Client: An arginine sits on a helix in this site, among loops rich in small residues. The target is a quinone oxidoreductase-like protein from Bacillales, and the binder is a nanobody.

Target sequence: MAGLTAWQALFTHGQLAKGEKVLIHAGAGGVGMFAIQFAKQAGAHVITTASERNHELLVSLGADQIIDYRTTRFEDVLSDVDVVFDTMGGDVQNNSFKVLKKYTGRIVSIVSNFDEELVKEYGVTAKNIWLEPDGQQLQEIADLLEQKKVRSVLDAEGKIVYLENIPDTANAFDKYKNI

Starting nanobody: EVQLVESGGGLVQAGDSLRLSCTASGRTLSDYAVAWFRQAPGKEREFVSVIIDEMDLTDYADSVRGRFSISADSAKNTVYLQMNSLKPEDTAVYYCAVGEMLGLEVLRKREFYSHWGQGTQVTVSS

Modelled complex:
Amino acid sequence: MAGLTAWQALFTHGQLAKGEKVLIHAGAGGVGMFAIQFAKQAGAHVITTASERNHELLVSLGADQIIDYRTTRFEDVLSDVDVVFDTMGGDVQNNSFKVLKKYTGRIVSIVSNFDEELVKEYGVTAKNIWLEPDGQQLQEIADLLEQKKVRSVLDAEGKIVYLENIPDTANAFDKYKNI
Amino acid sequence: EVQLVESGGGLVQAGDSLRLSCTASGRTLSDYAVAWFRQAPGKEREFVSVIIDEMDLTDYADSVRGRFSISADSAKNTVYLQMNSLKPEDTAVYYCAVGEMLGLEVLRKREFYSHWGQGTQVTVSS
């Protein structure tokens, strides 16, 4: 379900297009890792927030820029972002308005409602979503996995780790069933 | 599969301090949200504190804010709950739990946690 959540946030609701910039919060989280790969496959410029220890992994999944929130405020160094995928809410969500393109920017959150004054101030499209099953979208995700453009990721305990050219393509969604 | 082991519980007097530890095997705790919940006899399991070390975020239940402190030691794959100024009301079994990195408001709900430790008893006498 984490892959379907990421897919719906980026494409169904965020309308992410080739050449656009996307900011994916918490890229080392399970949903974030799927979102990075989907955004990169779509031809987007992929920005994420994560700690330094995950930088190599996230670059390998397609991240173009990684910001460690502990040392750098993302709102101080980013601008003109087309889509924000918010998994964190709170101050992370509110500060994301500062980096979005006014009027054409889109923010999608899976965790909380938005501050209506911020939505009005920046003129962005803001969506809070709940996961909706969709057989067409599930088939599209399955096709990407089958074409080896998005790969399952397994760690040492059998949880998913994305690795290029690894023949083990275990179901990428199993990692998130434990949440 | 992550396996969680809590330790550090015991019998103390009101006003004392304890430090609980949650050590994981099989998973790096920094990749998850890690929380403490507690359950007093006859009551539902309630949220105490959460840390998302990857994002440097913490949160606390109002009843413990200012008295309890959650922290992580990634080198030991361990999360700590420092409990100061303990009250008889803090008497409970304390559970460590792991869940996905989501927003702190969502993570106050026990339904968002997939793996739980066995619990450690904390008893505070007056």
């Amino acid at each position: 379900m984490a892959g379907l959540t990421a897919w719906q946030a980026l494409f169904t609701h965020g309308q992410l297009a080739k050449g656009e910039k996307v900011l994916i919060h918490a890229g080392a989280g399970g949903v974030g890792m799927f979102a990075i790969q989907f955004a990169k496959q779509a031809g987007a410029h992929v920005i994420t927030t994560a700690s330094e220890r995950n930088h190599e992994l996230l670059v390998s999944l397609g991240a173009d820029q990684i910001i460690d929130y502990r040392t750098t405020r993302f709102e101080d160094v980013l601008s003109d972002v087309d889509v924000v995928f918010d998994t964190m809410g709170g101050d992370v969500q509110n500060n994301s308005f500062k980096v979005l393109k006014k009027y054409t920017g889109r923010i999608v959150s899976i965790v909380s409602n938005f501050d209506e004054e911020l939505v009005k101030e920046y003129g962005v499209t803001a969506k809070n979503i709940w996961l909706e099953p969709d057989g067409q979208q599930l088939q599209e995700i399955a096709d990407l996995l089958e074409q080896k453009k998005v790969r399952s990721v397994l760690d040492a305990e059998g949880k998913i780790v994305y690795l290029e050219n690894i023949p083990d393509t275990a179901n990428a969604f199993d990692k998130y069933k434990n949440i | 599969e992550v396996q969680l082991v809590e330790s550090g519980g015991g019998l103390v007097q009101a006003g004392d301090s304890l430090r609980l530890s949650c050590t994981a095997s099989g998973r790096t705790l920094s990749d998850y949200a890690v929380a403490w919940f507690r359950q007093a006899p006859g009551k539902e399991r309630e949220f105490v504190s959460v840390i998302i070390d990857e994002m440097d975020l913490t949160d606390y239940a109002d009843s413990v804010r200012g008295r309890f402190s959650i922290s992580a030691d990634s080198a030991k794959n361990t999360v700590y709950l420092q409990m100061n100024s303990l009250k008889p009301e803090d008497t409970a079994v304390y559970y460590c739990a792991v869940g996905e990195m989501l927003g702190l408001e969502v993570l106050r709900k026990r339904e968002f946690y997939s793996h739980w430790g066995q619990g450690t008893q904390v008893t505070v006498s007056s």

How do they meet?

Consultant: All the structures, and whether binding rises or falls, come from computation, with no measurement to confirm them. Numbering runs sequentially along each chain, not by an antibody scheme.

That arginine, the target's Arg53, forms salt bridges with the binder's Asp31 in CDR1 and Glu54 in CDR2. CDR3 lies along the target's Ala28, Gly29 and Gly30 and reaches its Thr87 and Val111. To begin with, this nanobody is the best design so far.

Client: What does F112W do in CDR3?

Consultant: It is predicted to be tolerated, without a gain. The binder's Phe112 has no consistent target contact, while the larger tryptophan rests against the target's Leu131, Glu132 and Pro133. Extra contact need not mean better predicted binding, and phenylalanine stays.

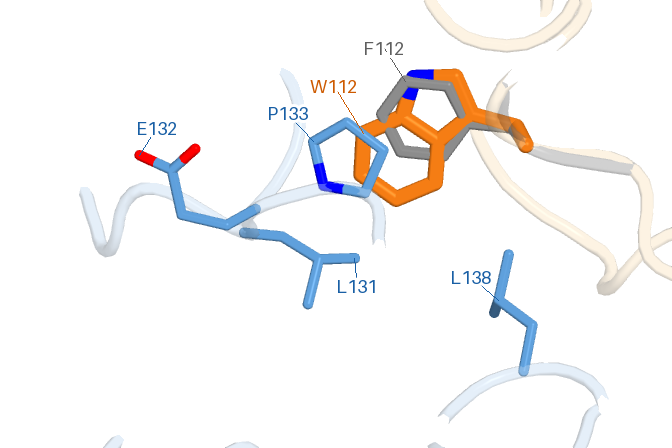
F112W near target Leu131, Glu132 and Pro133, with the old binder overlaid on the new pose, the old side chain gray, the new one orange and target residues blue. These views use one predicted model apiece and draw its polar contacts as dashes; the discussion ignores those that don't recur across predictions.

Client: And L102S, in the same loop?

Consultant: This swap is predicted to be harmless, though no improvement. The binder's Leu102 leans on the target's Val111, whereas serine hydrogen-bonds to the backbone of target Thr87 and Met88. The pose moves: binder Arg27 and Asp31 gain contacts, while Glu54, Met55 and Met101 lose some packing. These changes may offset one another, and leucine is kept.

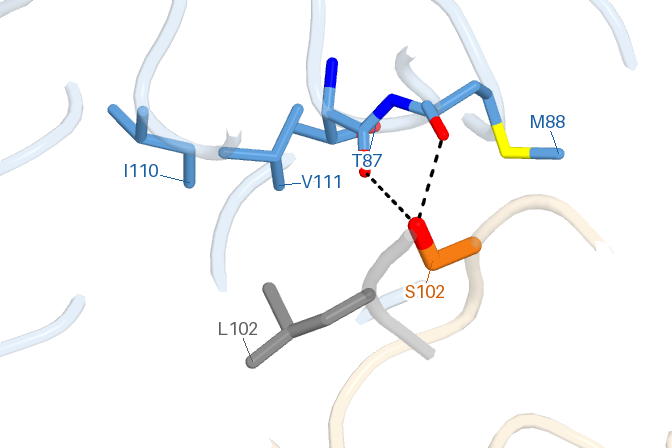
L102S with target Thr87, Met88, Ile110 and Val111.

Client: How does E100L fare?

Consultant: It is predicted to be severely damaging and is dropped. The binder's Glu100 hydrogen-bonds to the backbone of target Gly30, and with leucine the nanobody cannot be placed reliably. Gly30 lies at the start of a helix, where exposed backbone NH groups commonly welcome a carboxylate. Leucine has no acceptor to offer, which probably explains the loss.

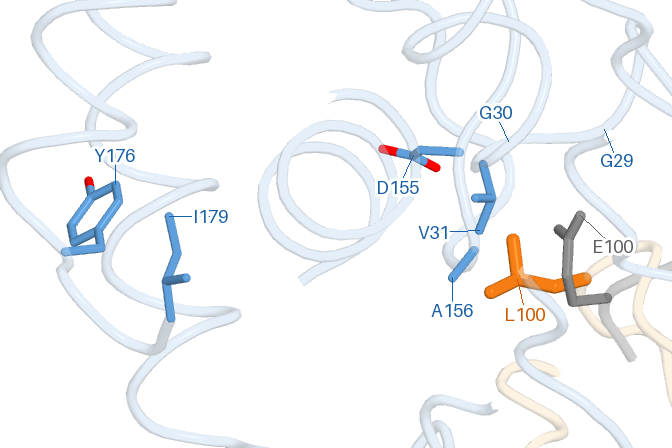
E100L with target residues including Gly29, Gly30 and Val31.

Client: What about H115N?

Consultant: The prediction is neutral, so histidine remains. Neither side chain at this CDR3 position holds a lasting contact with the target. The pose shifts, but there is apparently little here to lose.

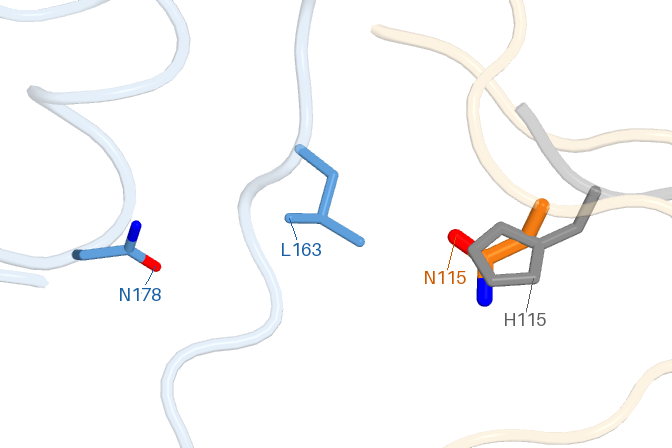
H115N with target Leu163 and Asn178.

Client: What happens with I52L in CDR2?

Consultant: Leucine is predicted to be tolerated, leaving the design level. Like the binder's original Ile52, it only grazes the target's Met88. Moving a branch on a hydrophobic side chain seems to matter little at such a light contact, and the swap is not carried forward.

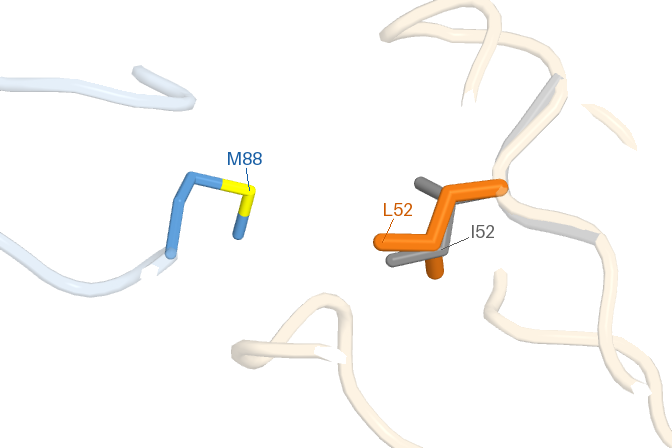
I52L beside target Met88, with the old binder superimposed on the new pose.

Client: And E54Y?

Consultant: This step is predicted to be very harmful. The binder's Glu54 forms the salt bridge to target Arg53, hydrogen-bonds to Asn54 and to both the side chain and backbone of Ser51, and fits against Ala28 and Ser51. With tyrosine, no dependable binding arrangement emerges. A bulky, uncharged ring probably cannot replace a carboxylate in this polar network, so glutamate stays.

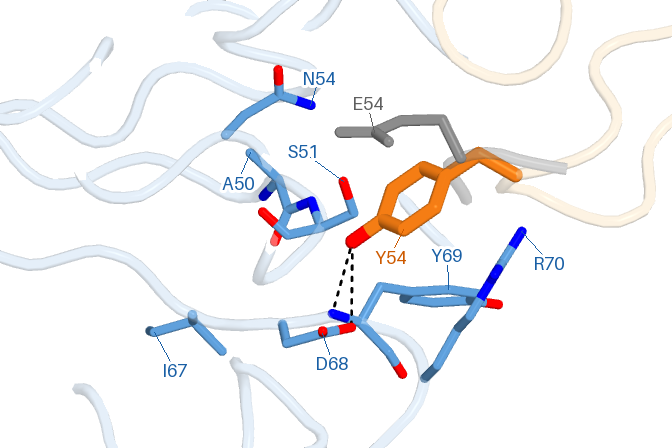
E54Y among target residues including Ser51, Asn54, Tyr69 and Arg70.

Client: Back in CDR3, what does L102G do?

Consultant: It is predicted to be highly damaging. The binder loses the side chain that meets target Val111, and its placement becomes uncertain. Lost hydrophobic contact is unlikely to be the whole reason, since serine is tolerated here. Serine offers substitute hydrogen bonds, whereas glycine has no side chain to offer and may also loosen the loop. Leucine is retained.

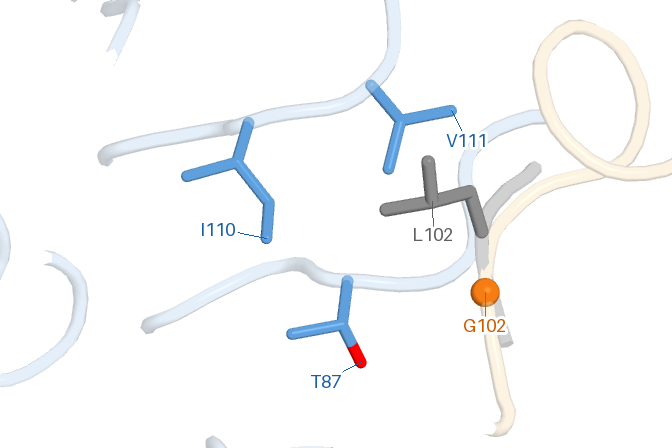
L102G with target Thr87, Ile110 and Val111.

Client: What about its neighbour, with G103V?

Consultant: Valine is predicted to be strongly harmful and is rejected. The binder's Gly103 makes a backbone-to-backbone hydrogen bond with target Thr87, and the variant has no trustworthy pose. Such a bond brings the main chains close together, plausibly too close for a branched side chain.

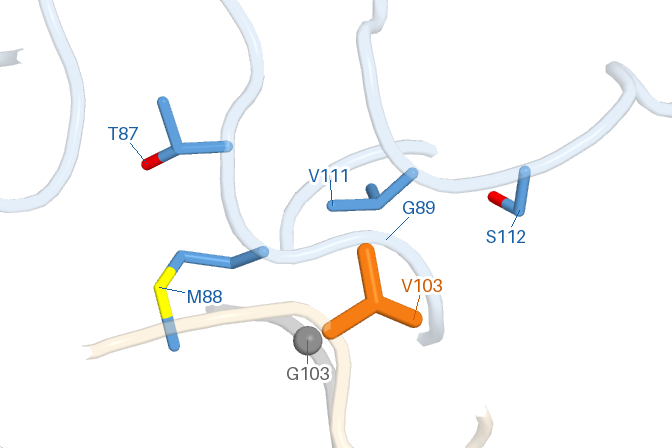
G103V near target Thr87, Met88 and Val111, with the variant overlaid on the earlier design's pose.

Client: How does S114R compare?

Consultant: It is predicted to be harmless, and about equal to the best design so far. Neither serine nor arginine at this CDR3 position engages the target steadily. The pose adjusts and binder Asp31 gains a hydrogen bond to target Asn54, but with no net benefit, serine stays.

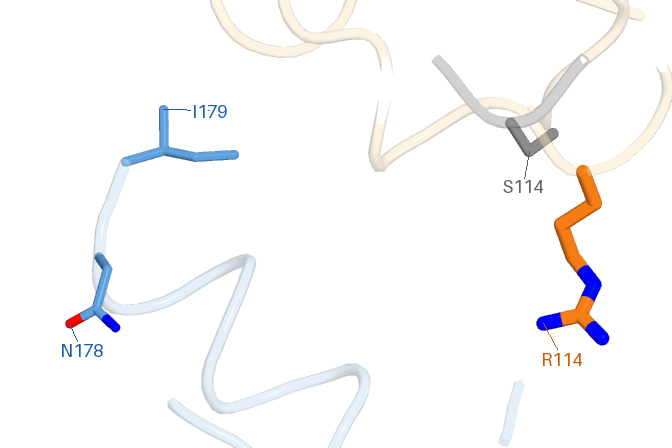
S114R with target Asn178 and Ile179.

Client: What does G26H do in CDR1?

Consultant: Predicted binding is essentially unchanged. The binder's Gly26 just brushes target Glu157, and histidine finds no regular partner. The position seems to have room for a side chain, but this one is not adopted.

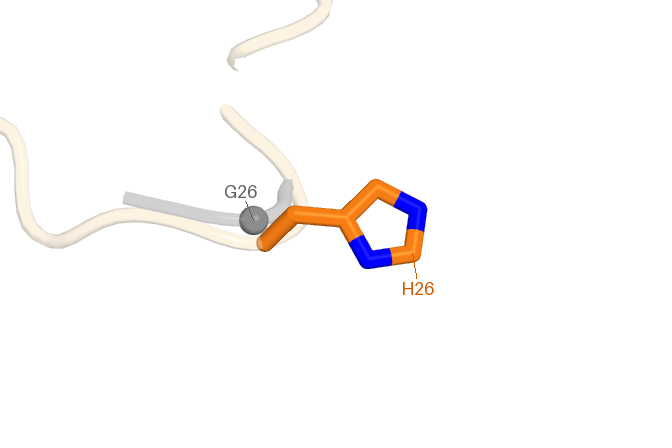
G26H, with the old binder overlaid on the new pose and no target residue near enough to draw.

Client: And G103R?

Consultant: That swap is predicted to be badly damaging, so it is discarded. Where the binder's glycine bonds to the backbone of target Thr87, arginine leaves the complex without a convincing arrangement. Its side chain is flexible and, unlike valine's, unbranched near the backbone, so branching alone is probably not the problem.

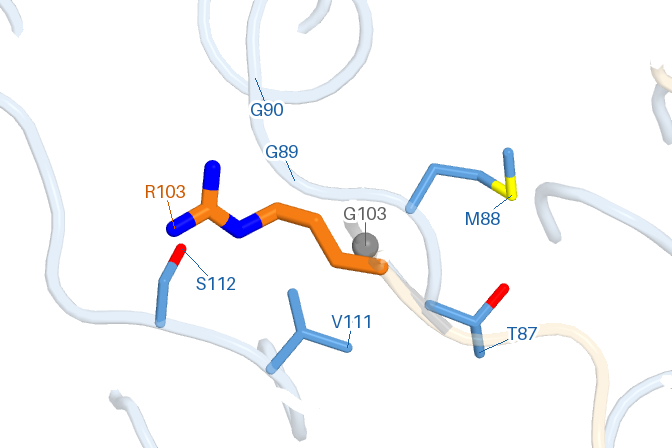
G103R with target residues including Thr87, Met88, Gly89 and Gly90.

Client: What about G103D?

Consultant: Aspartate is also predicted to be very harmful. Again there is no reliable pose in which to find the bond to target Thr87. Hydrophobic, positive and negative replacements all fail, suggesting that the binder needs glycine's small size or the backbone angles it allows. Gly103 stays.

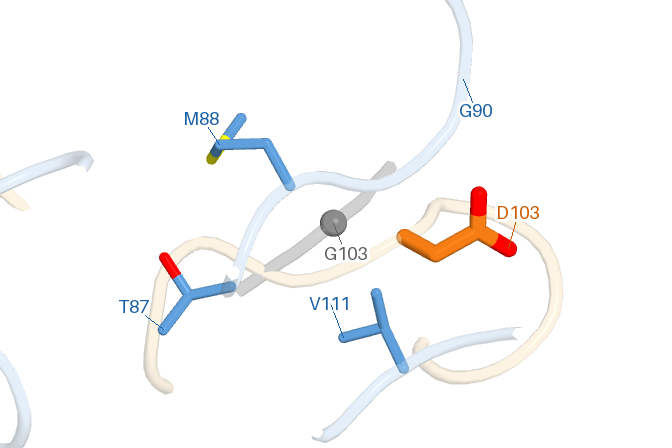
G103D with target Thr87, Met88, Gly90 and Val111.

Client: How does E111H turn out?

Consultant: It is predicted to be tolerated, with no advantage, and is not kept. This CDR3 position has no persistent target contact before or after. As the pose moves, binder Asp31 picks up a hydrogen bond to target Asn54, and binder Leu102 comes away from target Val111. That fits the idea that this particular packing is dispensable.

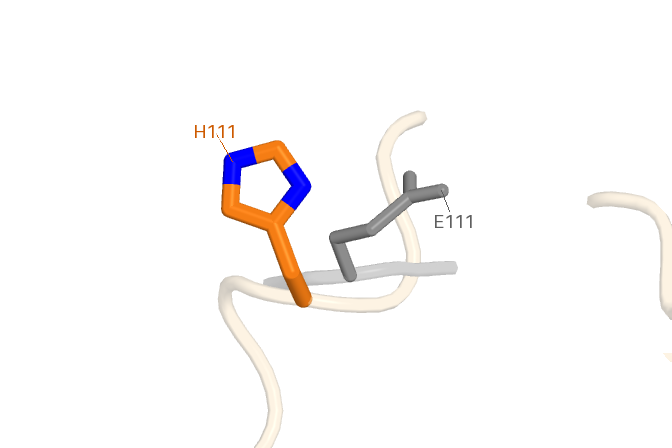
E111H, with no target residue close enough to be shown.

Client: What does E100Y do?

Consultant: The swap is predicted to be severely harmful and is set aside. The binder gives up the carboxylate that bonds to the backbone of target Gly30, and no credible pose results. Tyrosine can form hydrogen bonds, so that ability alone seems insufficient. Its bulk, its lack of charge or both may be responsible.

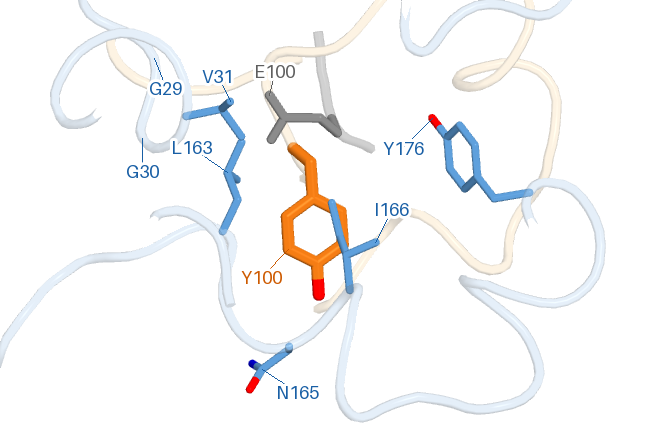
E100Y with target residues including Gly29, Gly30, Val31 and Tyr176.

Client: And E100D?

Consultant: This step is predicted to be advantageous, and it gives the new best design so far. The binder's Asp100 keeps the hydrogen bond to the backbone of target Gly30, adds one to the backbone of Val31 and nestles against Gly30. Aspartate carries glutamate's charge on a chain one carbon shorter, which probably seats it better at the start of the helix.

The pose shifts too. Binder Asp31 hydrogen-bonds to target Asn54, and the backbones of binder Glu54 and Met55 bond to target Tyr69, so the benefit may be spread across the interface.

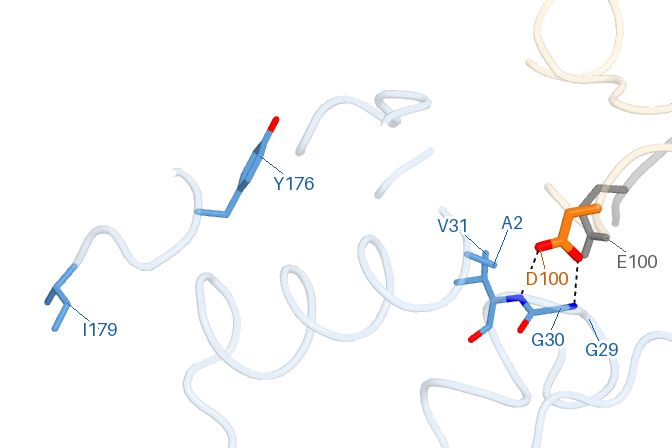
E100D with target residues including Gly29, Gly30 and Val31.

Client: With Asp100 in place, what does G26F do?

Consultant: It is predicted to be helpful, and is carried forward with E100D. The binder's Gly26 now only skims target Asp155, and phenylalanine does no more, so local contacts do not explain the gain.

Elsewhere, with another shift in pose, binder Glu54 gains packing and a further hydrogen bond with target Tyr69, and binder Leu102 settles against target Thr87. Binder Met55 loses its backbone bond to Tyr69. The ring may act indirectly, by altering how the nanobody sits.

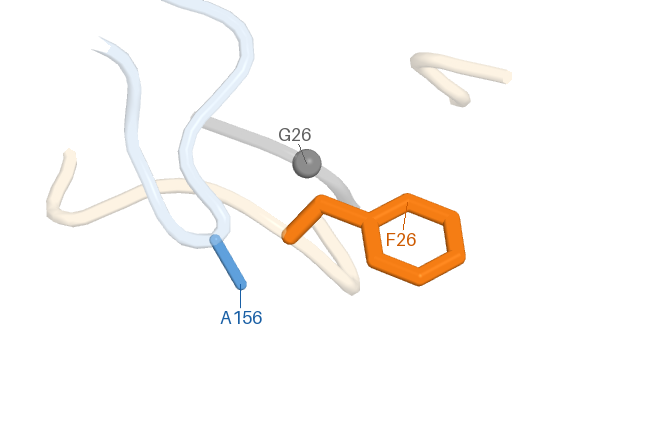
G26F with target Ala156.

Client: Which design is best overall?

Consultant: The one carrying G26F/E100D: EVQLVESGGGLVQAGDSLRLSCTASFRTLSDYAVAWFRQAPGKEREFVSVIIDEMDLTDYADSVRGRFSISADSAKNTVYLQMNSLKPEDTAVYYCAVGDMLGLEVLRKREFYSHWGQGTQVTVSS

It is predicted to bind far better than the starting nanobody, although confidence in its modelled interface is only moderate.

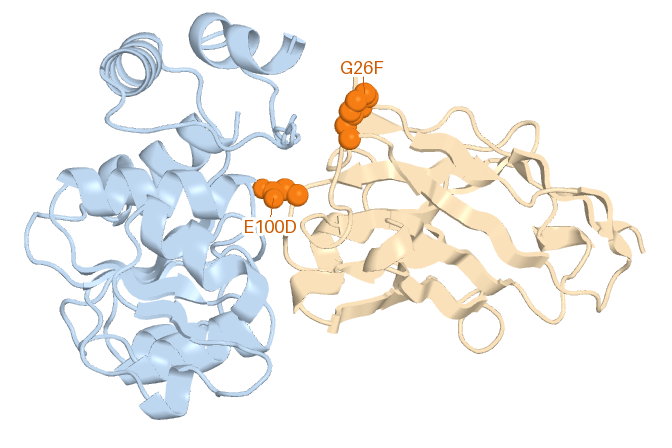
The whole final complex, with the target pale blue, the binder pale orange and the side chains changed by G26F/E100D as orange spheres.

Client: So what does this target want from a binder?

Consultant: The predictions favor acidic anchors and a close backbone fit. At binder position 100 they favor a carboxylate facing the backbone of target Gly30 and Val31, with aspartate ahead of glutamate. At binder position 54 they favor keeping glutamate, which engages target Ser51, Arg53, Asn54 and Tyr69, while binder Asp31 also pairs with that arginine. At binder position 103, against target Thr87, glycine beats every replacement tried.

Binder position 102 appears to need a side chain, with either leucine or serine serving. Phenylalanine is favored at position 26, at least alongside Asp100, for reasons that remain unclear. The swaps at binder positions 52, 111, 112, 114 and 115 make little predicted difference.

The predictions argue against trading the binder's acidic anchors for bulky neutral residues, reducing position 102 to glycine, or adding a side chain at position 103.